# Redesigning a nanobody against a heavy-metal-associated domain

A lysine on one of the target's helices stood at the middle of the binding site, reached by four residues of the starting nanobody. The target was a heavy-metal-associated domain-containing protein from a Chloroflexota bacterium. All structures and outcomes described here are unverified computational predictions, not measurements.

Target sequence: MATEITLEVPAVHCDSCVKTITRTLQALPTVVIADADPLTKLVRLEFEESAVSIGDIREALDEVGFSAED

Starting nanobody: DVQLVESGGGLVQAGGSLRVSCAASGRTSIIYAHGWFRQAPGKEREFVAAINWRYDRTYYADSVKGRFTISRDSAKNTVYLQMNSLKPEDTAVYYCAADDVILLSGYDRPTLYDYWGQGTQVTVSS

Predicted starting complex, target first:
């Protein structure tokens, strides 16, 4: 059963940022980026909690400089 | 790297049909989506259609829904745009684009695509 969440990522300003985030998260099991909007700074994604945690997702974003807000 | 070559453009009468093709070569295993864009003289590049074969999704601009169909032949690494019921306002250079990221939406933004073809001219006469 897929979990859907929306993260606010203030550093996202353009589609180049969107592509970096998407490539980073695609490396994680089961993660699908449904939408990422450089205007709203919102990243909507889906994942299977049995395969990856939200903590893993947030850590991956931190490593590339696109930390999600709490 | 990835090269895209469009073909199949030409002159057609209004109400007619035309199929344009986009053949991909090079490192095609990294490509998960193709988009078709078009640009008429003096206008900005406009989204037409996209296909994502990771999730078998297709997307169309409202102006072409019901008239255009995007499809893919995975064996040939070729994407097609079947254009039916053509109108003079469909006249444009049609560009194929390819992307190495997977999204469920947002494919209508040309800035997402890293790879572009040279374009093929489609002219619809009245």
């Amino acid at each position: 059963m897929a979990t859907e969440i929306t993260l606010e990522v203030p550093a996202v300003h353009c589609d180049s940022c969107v592509k970096t985030i998407t490539r980073t998260l695609q490396a994680l099991p089961t993660v699908v980026i449904a939408d990422a909007d450089p205007l709203t700074k919102l990243v909507r994604l889906e994942f299977e909690e049995s395969a990856v945690s939200i903590g893993d997702i947030r850590e991956a974003l931190d490593e590339v400089g696109f930390s999600a807000e709490d | 790297d990835v090269q895209l070559v469009e073909s199949g453009g030409g002159l057609v009468q209004a109400g007619g049909s035309l199929r344009v093709s986009c053949a991909a070569s090079g490192r095609t295993s990294i490509i998960y989506a193709h988009g078709w864009f078009r640009q008429a003289p003096g206008k900005e590049r406009e989204f037409v259609a996209a296909i994502n074969w990771r999730y078998d999704r297709t997307y169309y601009a409202d102006s072409v829904k019901g008239r255009f169909t995007i499809s893919r032949d995975s064996a040939k690494n070729t994407v097609y745009l079947q254009m039916n019921s053509l109108k003079p306002e469909d006249t444009a250079v049609y560009y194929c684009a390819a992307d190495d990221v997977i999204l469920l939406s947002g494919y209508d933004r040309p800035t997402l695509y890293d790879y572009w073809g040279q374009g093929t001219q489609v002219t619809v006469s009245s």

Residues were numbered sequentially along each chain, without an antibody scheme. That lysine, target K19, shared its helix with D15, T22, R23 and Q26, beside a strand running from V32 to D37. The binder's CDR3 loop covered both elements, and Y55 in its CDR2 touched target V32. Every replacement below was made in the binder, in CDR3 unless noted.

## Round 1: V101P + D114Y

For the V101P + D114Y variant, predicted affinity declined relative to the starting design. V101 had rested against target K19, T22 and R23, while D114 formed salt bridges with K19 and R23. The variant could not be placed reliably. Proline may have strained the loop, or tyrosine may have suited the basic patch poorly.

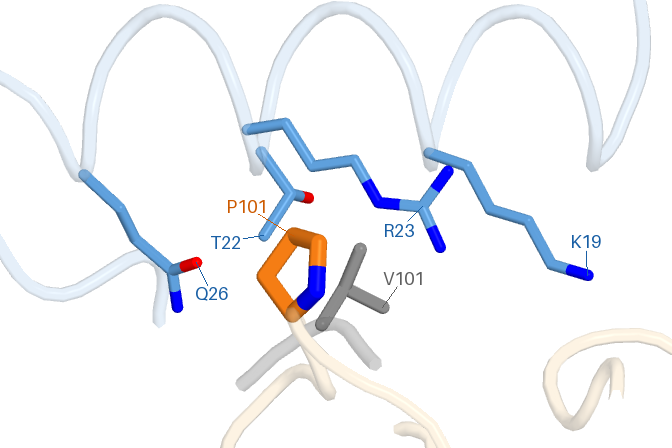
V101P beside target K19, T22, R23 and Q26, with the old side chain gray, the new one orange and target residues blue. Here and below, any dashes link polar atoms that lie close in one sampled model; some don't hold up in repeat predictions, and the text doesn't count them.

## Round 2: R109D + T111R

According to the structural model, R109D + T111R decreased binding. Both original residues had held target D15, R109 by a salt bridge and T111 by a hydrogen bond. No dependable binding geometry emerged. An aspartate facing D15 would be repelled, and the relocated arginine apparently did not compensate.

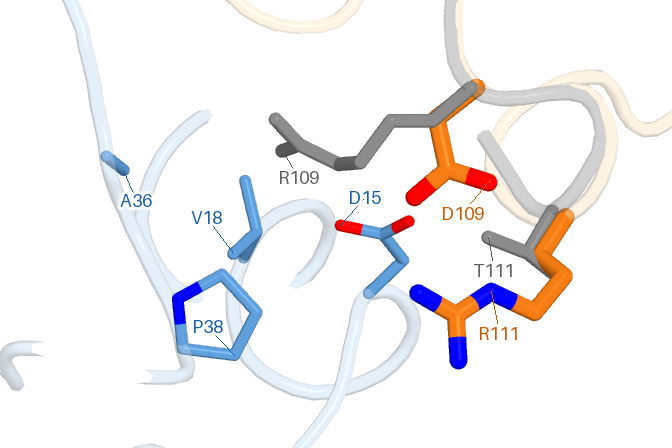
R109D + T111R laid onto the earlier design's pose, near target D15, V18, A36 and P38.

## Round 3: Y32F + D99L

Within the binder, Y32F + D99L increased predicted affinity, and this variant became the current lead. Binder position 32, in CDR1, had no persistent target contact with either side chain. D99 gave up its salt bridge to target K19, which leucine only grazed, while binder D114 gained contact with that lysine. These contacts did not readily explain the improvement.

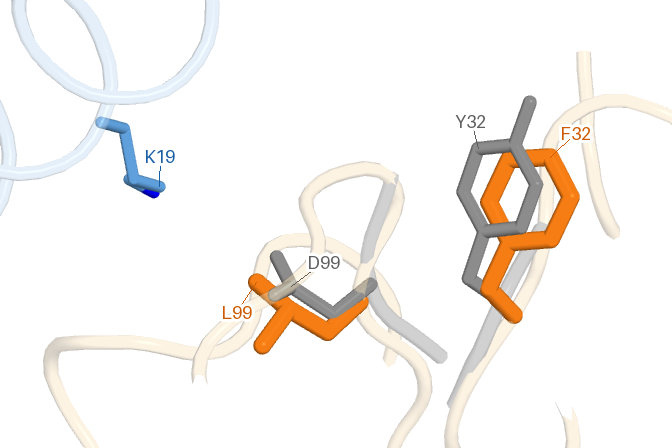
D99L + Y32F shown with target K19.

## Round 4: I102S + G106R

I102S + G106R pushed predicted binding sharply upward, and both replacements were carried forward. G106 had made no lasting contact. The new arginine formed salt bridges with target D35 and D37, lay against D37 and hydrogen-bonded to the A36 backbone. S102 kept the backbone hydrogen bond to target Q26 but lost isoleucine's packing there.

A few neighboring contacts disappeared, including binder R109's bond to A36. Pairing a positive charge with two aspartates was the likeliest source of the gain, although the replacements were not tested separately.

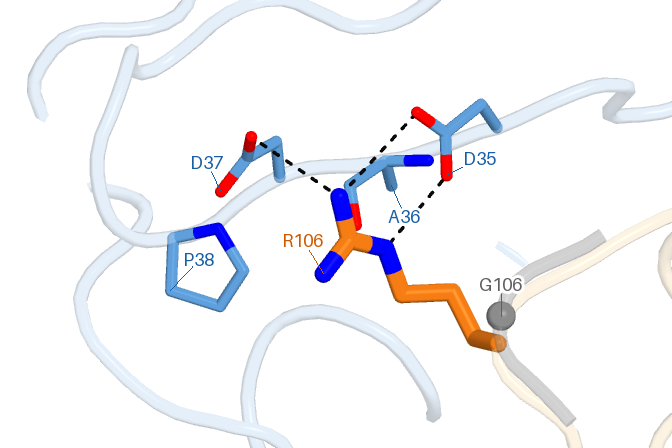
G106R beside target D35, A36, D37 and P38.

## Round 5: L103H + L104G

The L103H + L104G variant was predicted to bind far less tightly than the current lead. L103 had leaned on target I33, and L104 had covered V32 and A34 while bonding backbone to backbone with I33. The modelled complex became uncertain, plausibly because a polar ring and a flexible glycine stripped away this nonpolar cover.

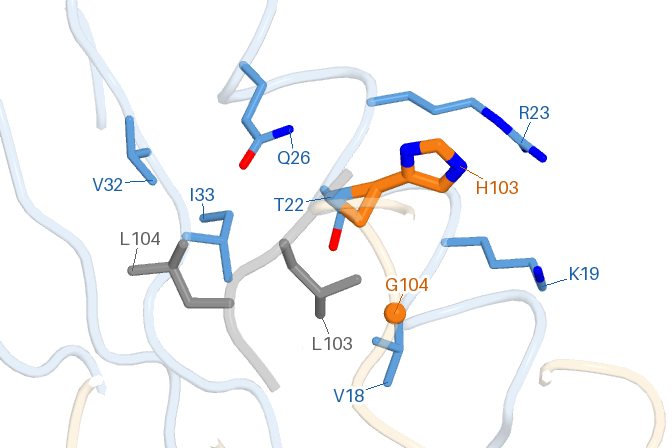
L103H + L104G with target V18, K19, T22, R23, Q26, V32 and I33.

## Round 6: L104N + T111N

In silico, the affinity of L104N + T111N fell far below that of the current lead, and its placement was unresolved. Asparagine resembles leucine in size but is a polar partner for target V32 and A34. At 111, it may also have disturbed threonine's hydrogen bond to target D15.

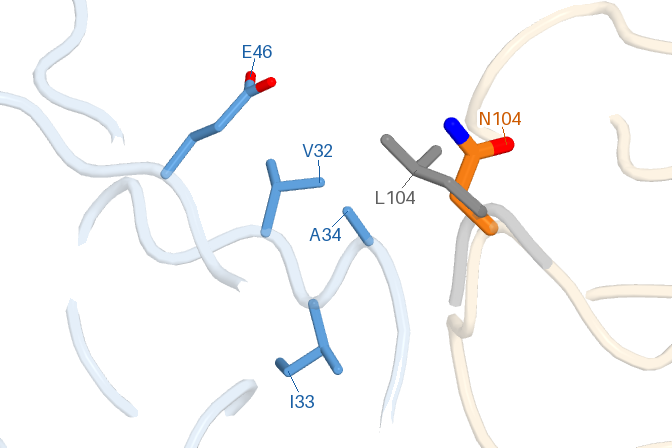
L104N near target V32, I33, A34 and E46.

## Round 7: R54P + R106Q

For R54P + R106Q, predicted affinity dropped steeply. R54, in CDR2, had only brushed target Q26, and proline made no consistent contact. Q106 retained the hydrogen bond to the target A36 backbone and touched D35 and A36, but both salt bridges vanished. This suggested that charge mattered at 106, though proline could also have distorted CDR2.

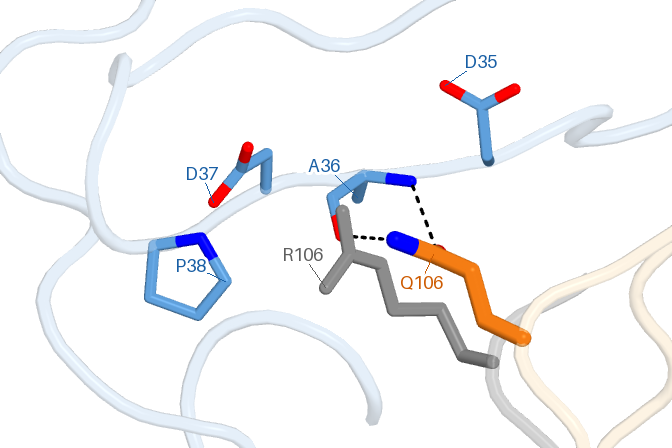
R106Q beside target D35, A36, D37 and P38.

## Round 8: Y55F + L103D

According to the model, Y55F + L103D greatly decreased binding. Y55 had touched target V32, and L103 had touched I33, but the variant found no trustworthy placement. Phenylalanine removed only a hydroxyl, so putting a carboxylate against nonpolar I33 seemed the more probable cause.

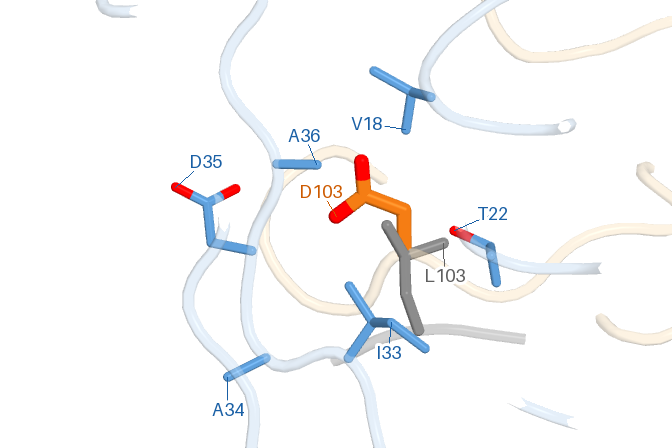
L103D laid onto the earlier design's pose, among target V18, T22, I33, A34, D35 and A36.

## Round 9: R54Q + L104D

The R54Q + L104D change greatly decreased the binder's predicted affinity and left its position uncertain. R54 had only a marginal contact with target Q26 to lose. Aspartate at 104, however, brought charge to target V32 and A34, where glycine and asparagine had also been unfavorable in their pairings.

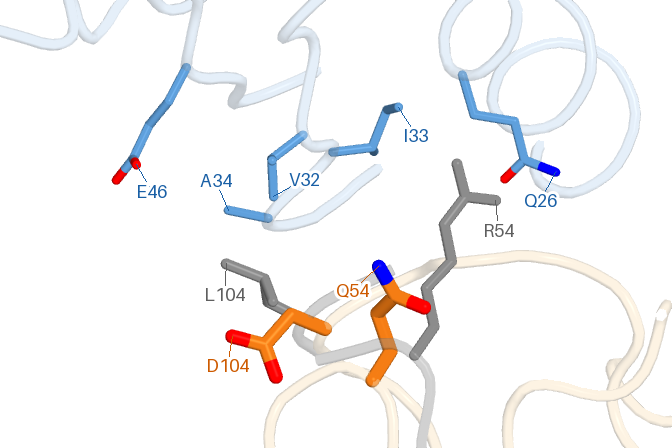
L104D + R54Q with target Q26, V32, I33, A34 and E46.

## Round 10: S105G + P110E

S105G + P110E pushed computed binding downward. S105 had hydrogen-bonded to target D35 and the A34 backbone, whereas glycine scarcely reached A34. Neither residue at 110 held a stable target contact. Losing the serine hydroxyl offered a simple explanation, although both replacements could also have loosened the loop.

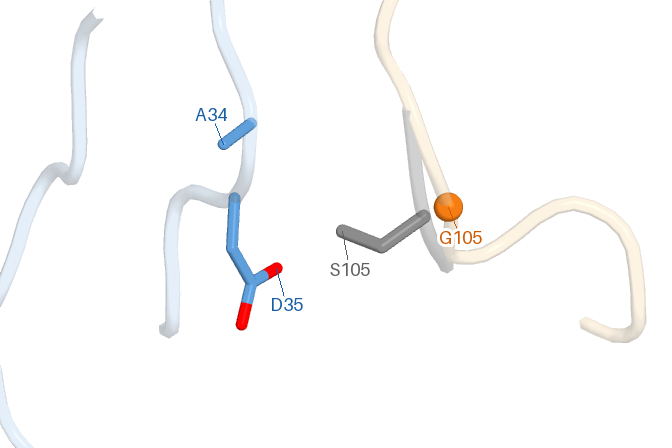
S105G beside target A34 and D35.

## Round 11: L103F + L112F

The L103F + L112F variant was expected to bind much less tightly than the current lead. L103 had met target I33, while L112 lay against D15 and K19 and made a backbone hydrogen bond to K19. No reliable arrangement was found. Both positions stayed hydrophobic, suggesting that at least one could not accommodate an aromatic ring.

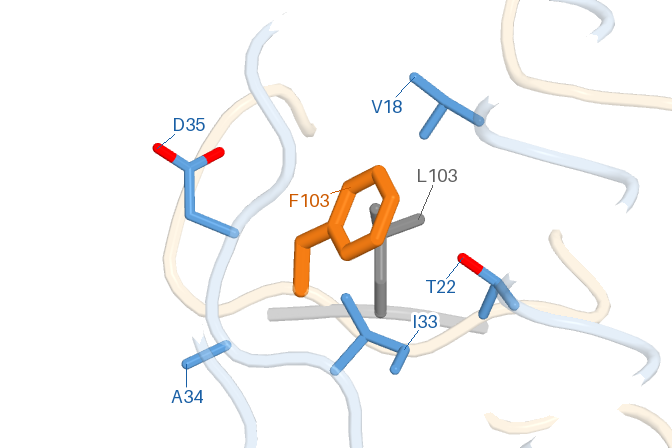
L103F among target V18, T22, I33, A34 and D35.

## Round 12: R109Y + D114G

In silico, R109Y + D114G had far lower affinity than the current lead. Tyrosine lost R109's salt bridge to target D15 and made no regular contact of its own. Glycine lost D114's salt bridge to target K19, remaining only just in reach. Binder L112 gained contact with target V18, apparently too little to offset two missing polar links.

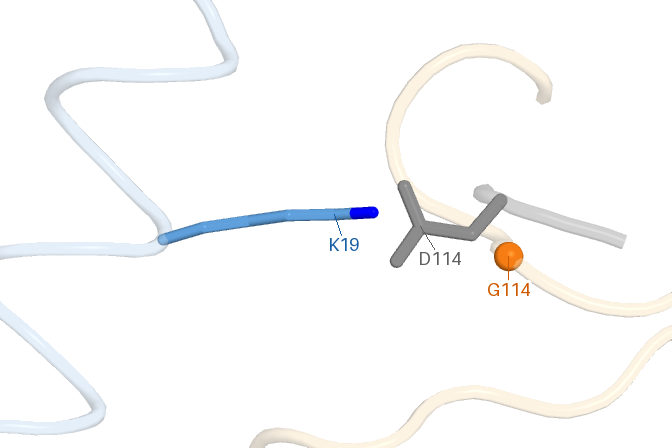
D114G beside target K19.

## Round 13: L103T + S105Y

For L103T + S105Y, predicted affinity declined sharply, with no well-defined complex. Threonine offered target I33 less nonpolar surface than leucine had. Tyrosine was probably too long to reproduce serine's hydrogen bonds to target A34 and D35.

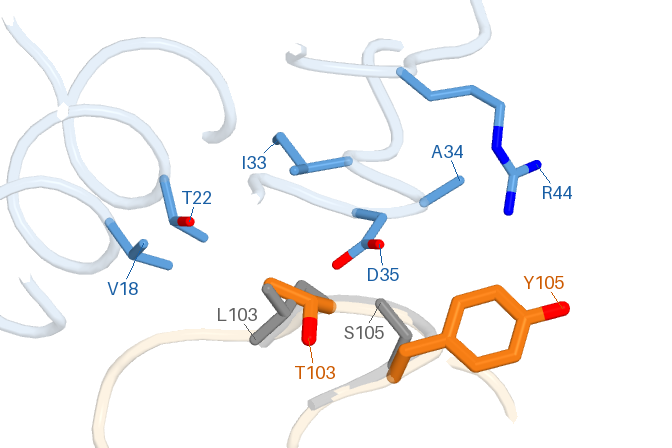
S105Y + L103T with target V18, T22, I33, A34, D35 and R44.

## Round 14: L99I + D100A

According to the structural model, L99I + D100A strongly decreased binding. L99 had by now settled against target K19, and D100 formed a salt bridge with R23. The variant's placement was doubtful. Alanine could not supply that charge pair, and isoleucine's branching near the backbone may have added to the cost.

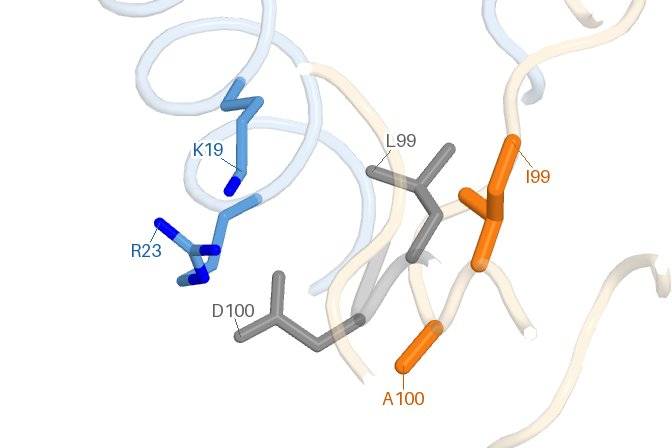
D100A + L99I beside target K19 and R23.

## Round 15: V101L + D114N

Within the binder, V101L + D114N increased predicted affinity, making this variant the current lead. L101 covered the same target residues as valine, K19, T22 and R23. N114 exchanged the K19 salt bridge for a hydrogen bond, so a charge was not essential there.

Nearby, binder D100 gained a backbone hydrogen bond to target Q26, and S102 gained packing against Q26 and a backbone bond with I33. Binder Y55 left target V32, L99 left K19, and L112 lost its bond to K19. The larger leucine may have reseated the loop, but neither replacement was isolated.

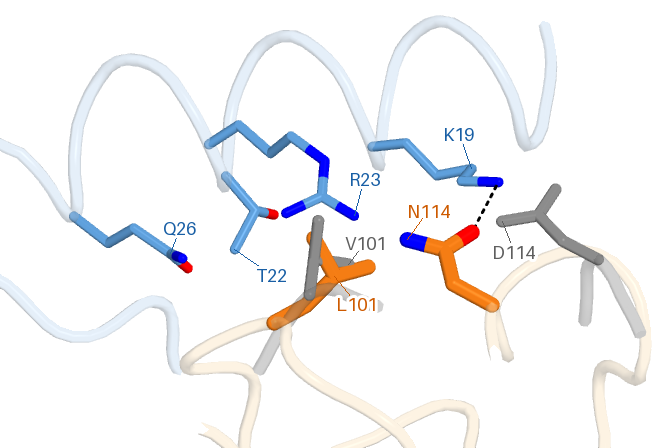
V101L + D114N with target K19, T22, R23 and Q26.

## Round 16: L99D + T111S

L99D + T111S pushed predicted binding far downward. L99 no longer had a firm target contact, and aspartate merely grazed target K19 without recovering the original salt bridge. S111 kept its hydrogen bond and packing with target D15 but lacked T111's backbone bond to K19. Binder S102 also lost its bond with target I33. These modest shifts did not fully explain so large a drop.

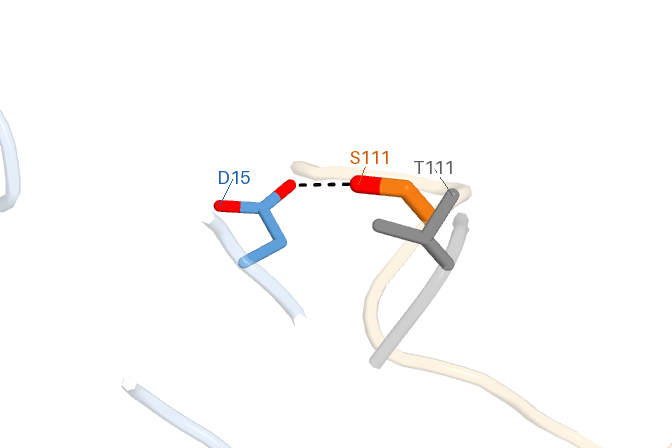
T111S beside target D15.

## Round 17: D100S + N114Q

The D100S + N114Q variant was predicted to bind far less tightly than the current lead, and could not be positioned with confidence. Serine removed the charge that paired with target R23, as alanine had earlier. Glutamine kept the amide at 114, but its extra length may have misaligned the hydrogen bond to target K19.

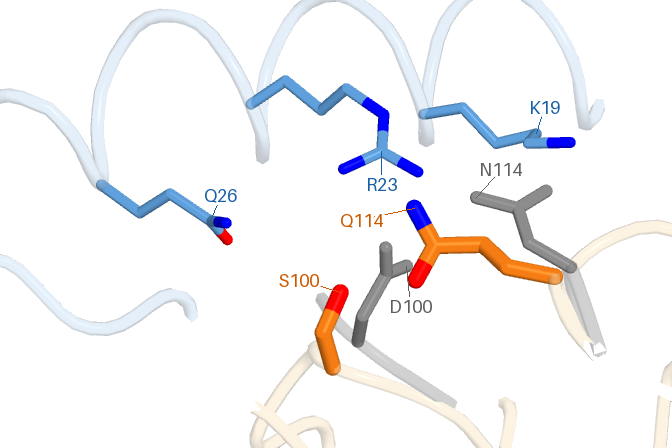
D100S + N114Q laid onto the earlier design's pose, near target K19, R23 and Q26.

## Round 18: L103P + S105N

In silico, affinity for L103P + S105N declined greatly relative to the current lead, and the geometry was unresolved. Proline replaced the leucine against target I33 and would restrict the backbone beside the strand. Asparagine may have been too large for serine's bonds to target A34 and D35.

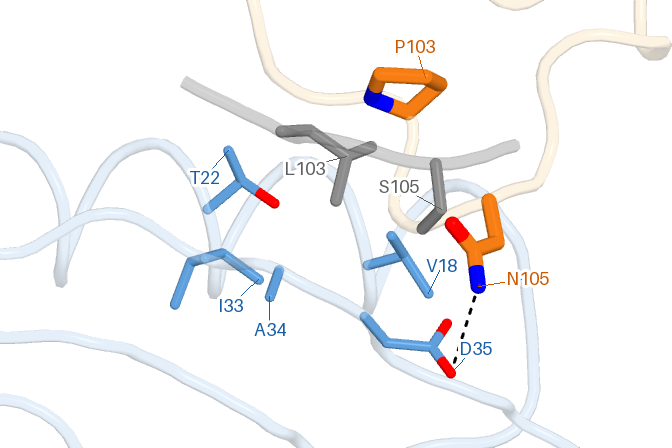
S105N + L103P among target V18, T22, I33, A34 and D35.

## What the predictions favor

The best design came from round 15 and carried Y32F + D99L + V101L + I102S + G106R + D114N. Its interface was modelled with confidence, and its predicted binding was far better than that of the start.

Final nanobody: DVQLVESGGGLVQAGGSLRVSCAASGRTSIIFAHGWFRQAPGKEREFVAAINWRYDRTYYADSVKGRFTISRDSAKNTVYLQMNSLKPEDTAVYYCAALDLSLLSRYDRPTLYNYWGQGTQVTVSS

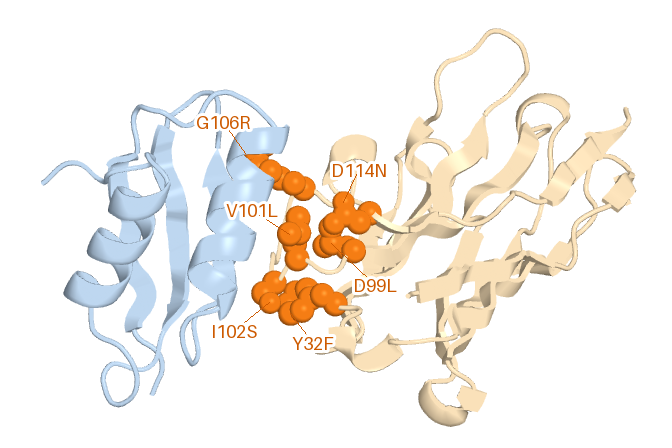
The whole final complex, with the target pale blue, the binder pale orange and side chains differing from the start as orange spheres.

CDR3 carried the interface. Along the target's strand, the predictions favored leucines at binder 103 and 104 over V32, I33 and A34, with backbone bonds to I33 from 102 and 104. They favored a small hydroxyl at 105 for A34 and D35, and arginine at 106 for D35 and D37.

Along the helix, they favored aspartate at binder 100 opposite R23, serine at 102 beside Q26, and arginine at 109 and threonine at 111 for D15. Target K19 was best surrounded by leucines at 101 and 112 and a short polar partner at 114. Leucine was preferred to aspartate at 99, for unclear reasons.

Because replacements came in pairs, each preference remained an inference. The changes to avoid, on these predictions, were polar, charged, aromatic or backbone-altering substitutes for the strand-facing leucines, loss or enlargement of the serine at 105, and removal of the charges at 100, 106 and 109.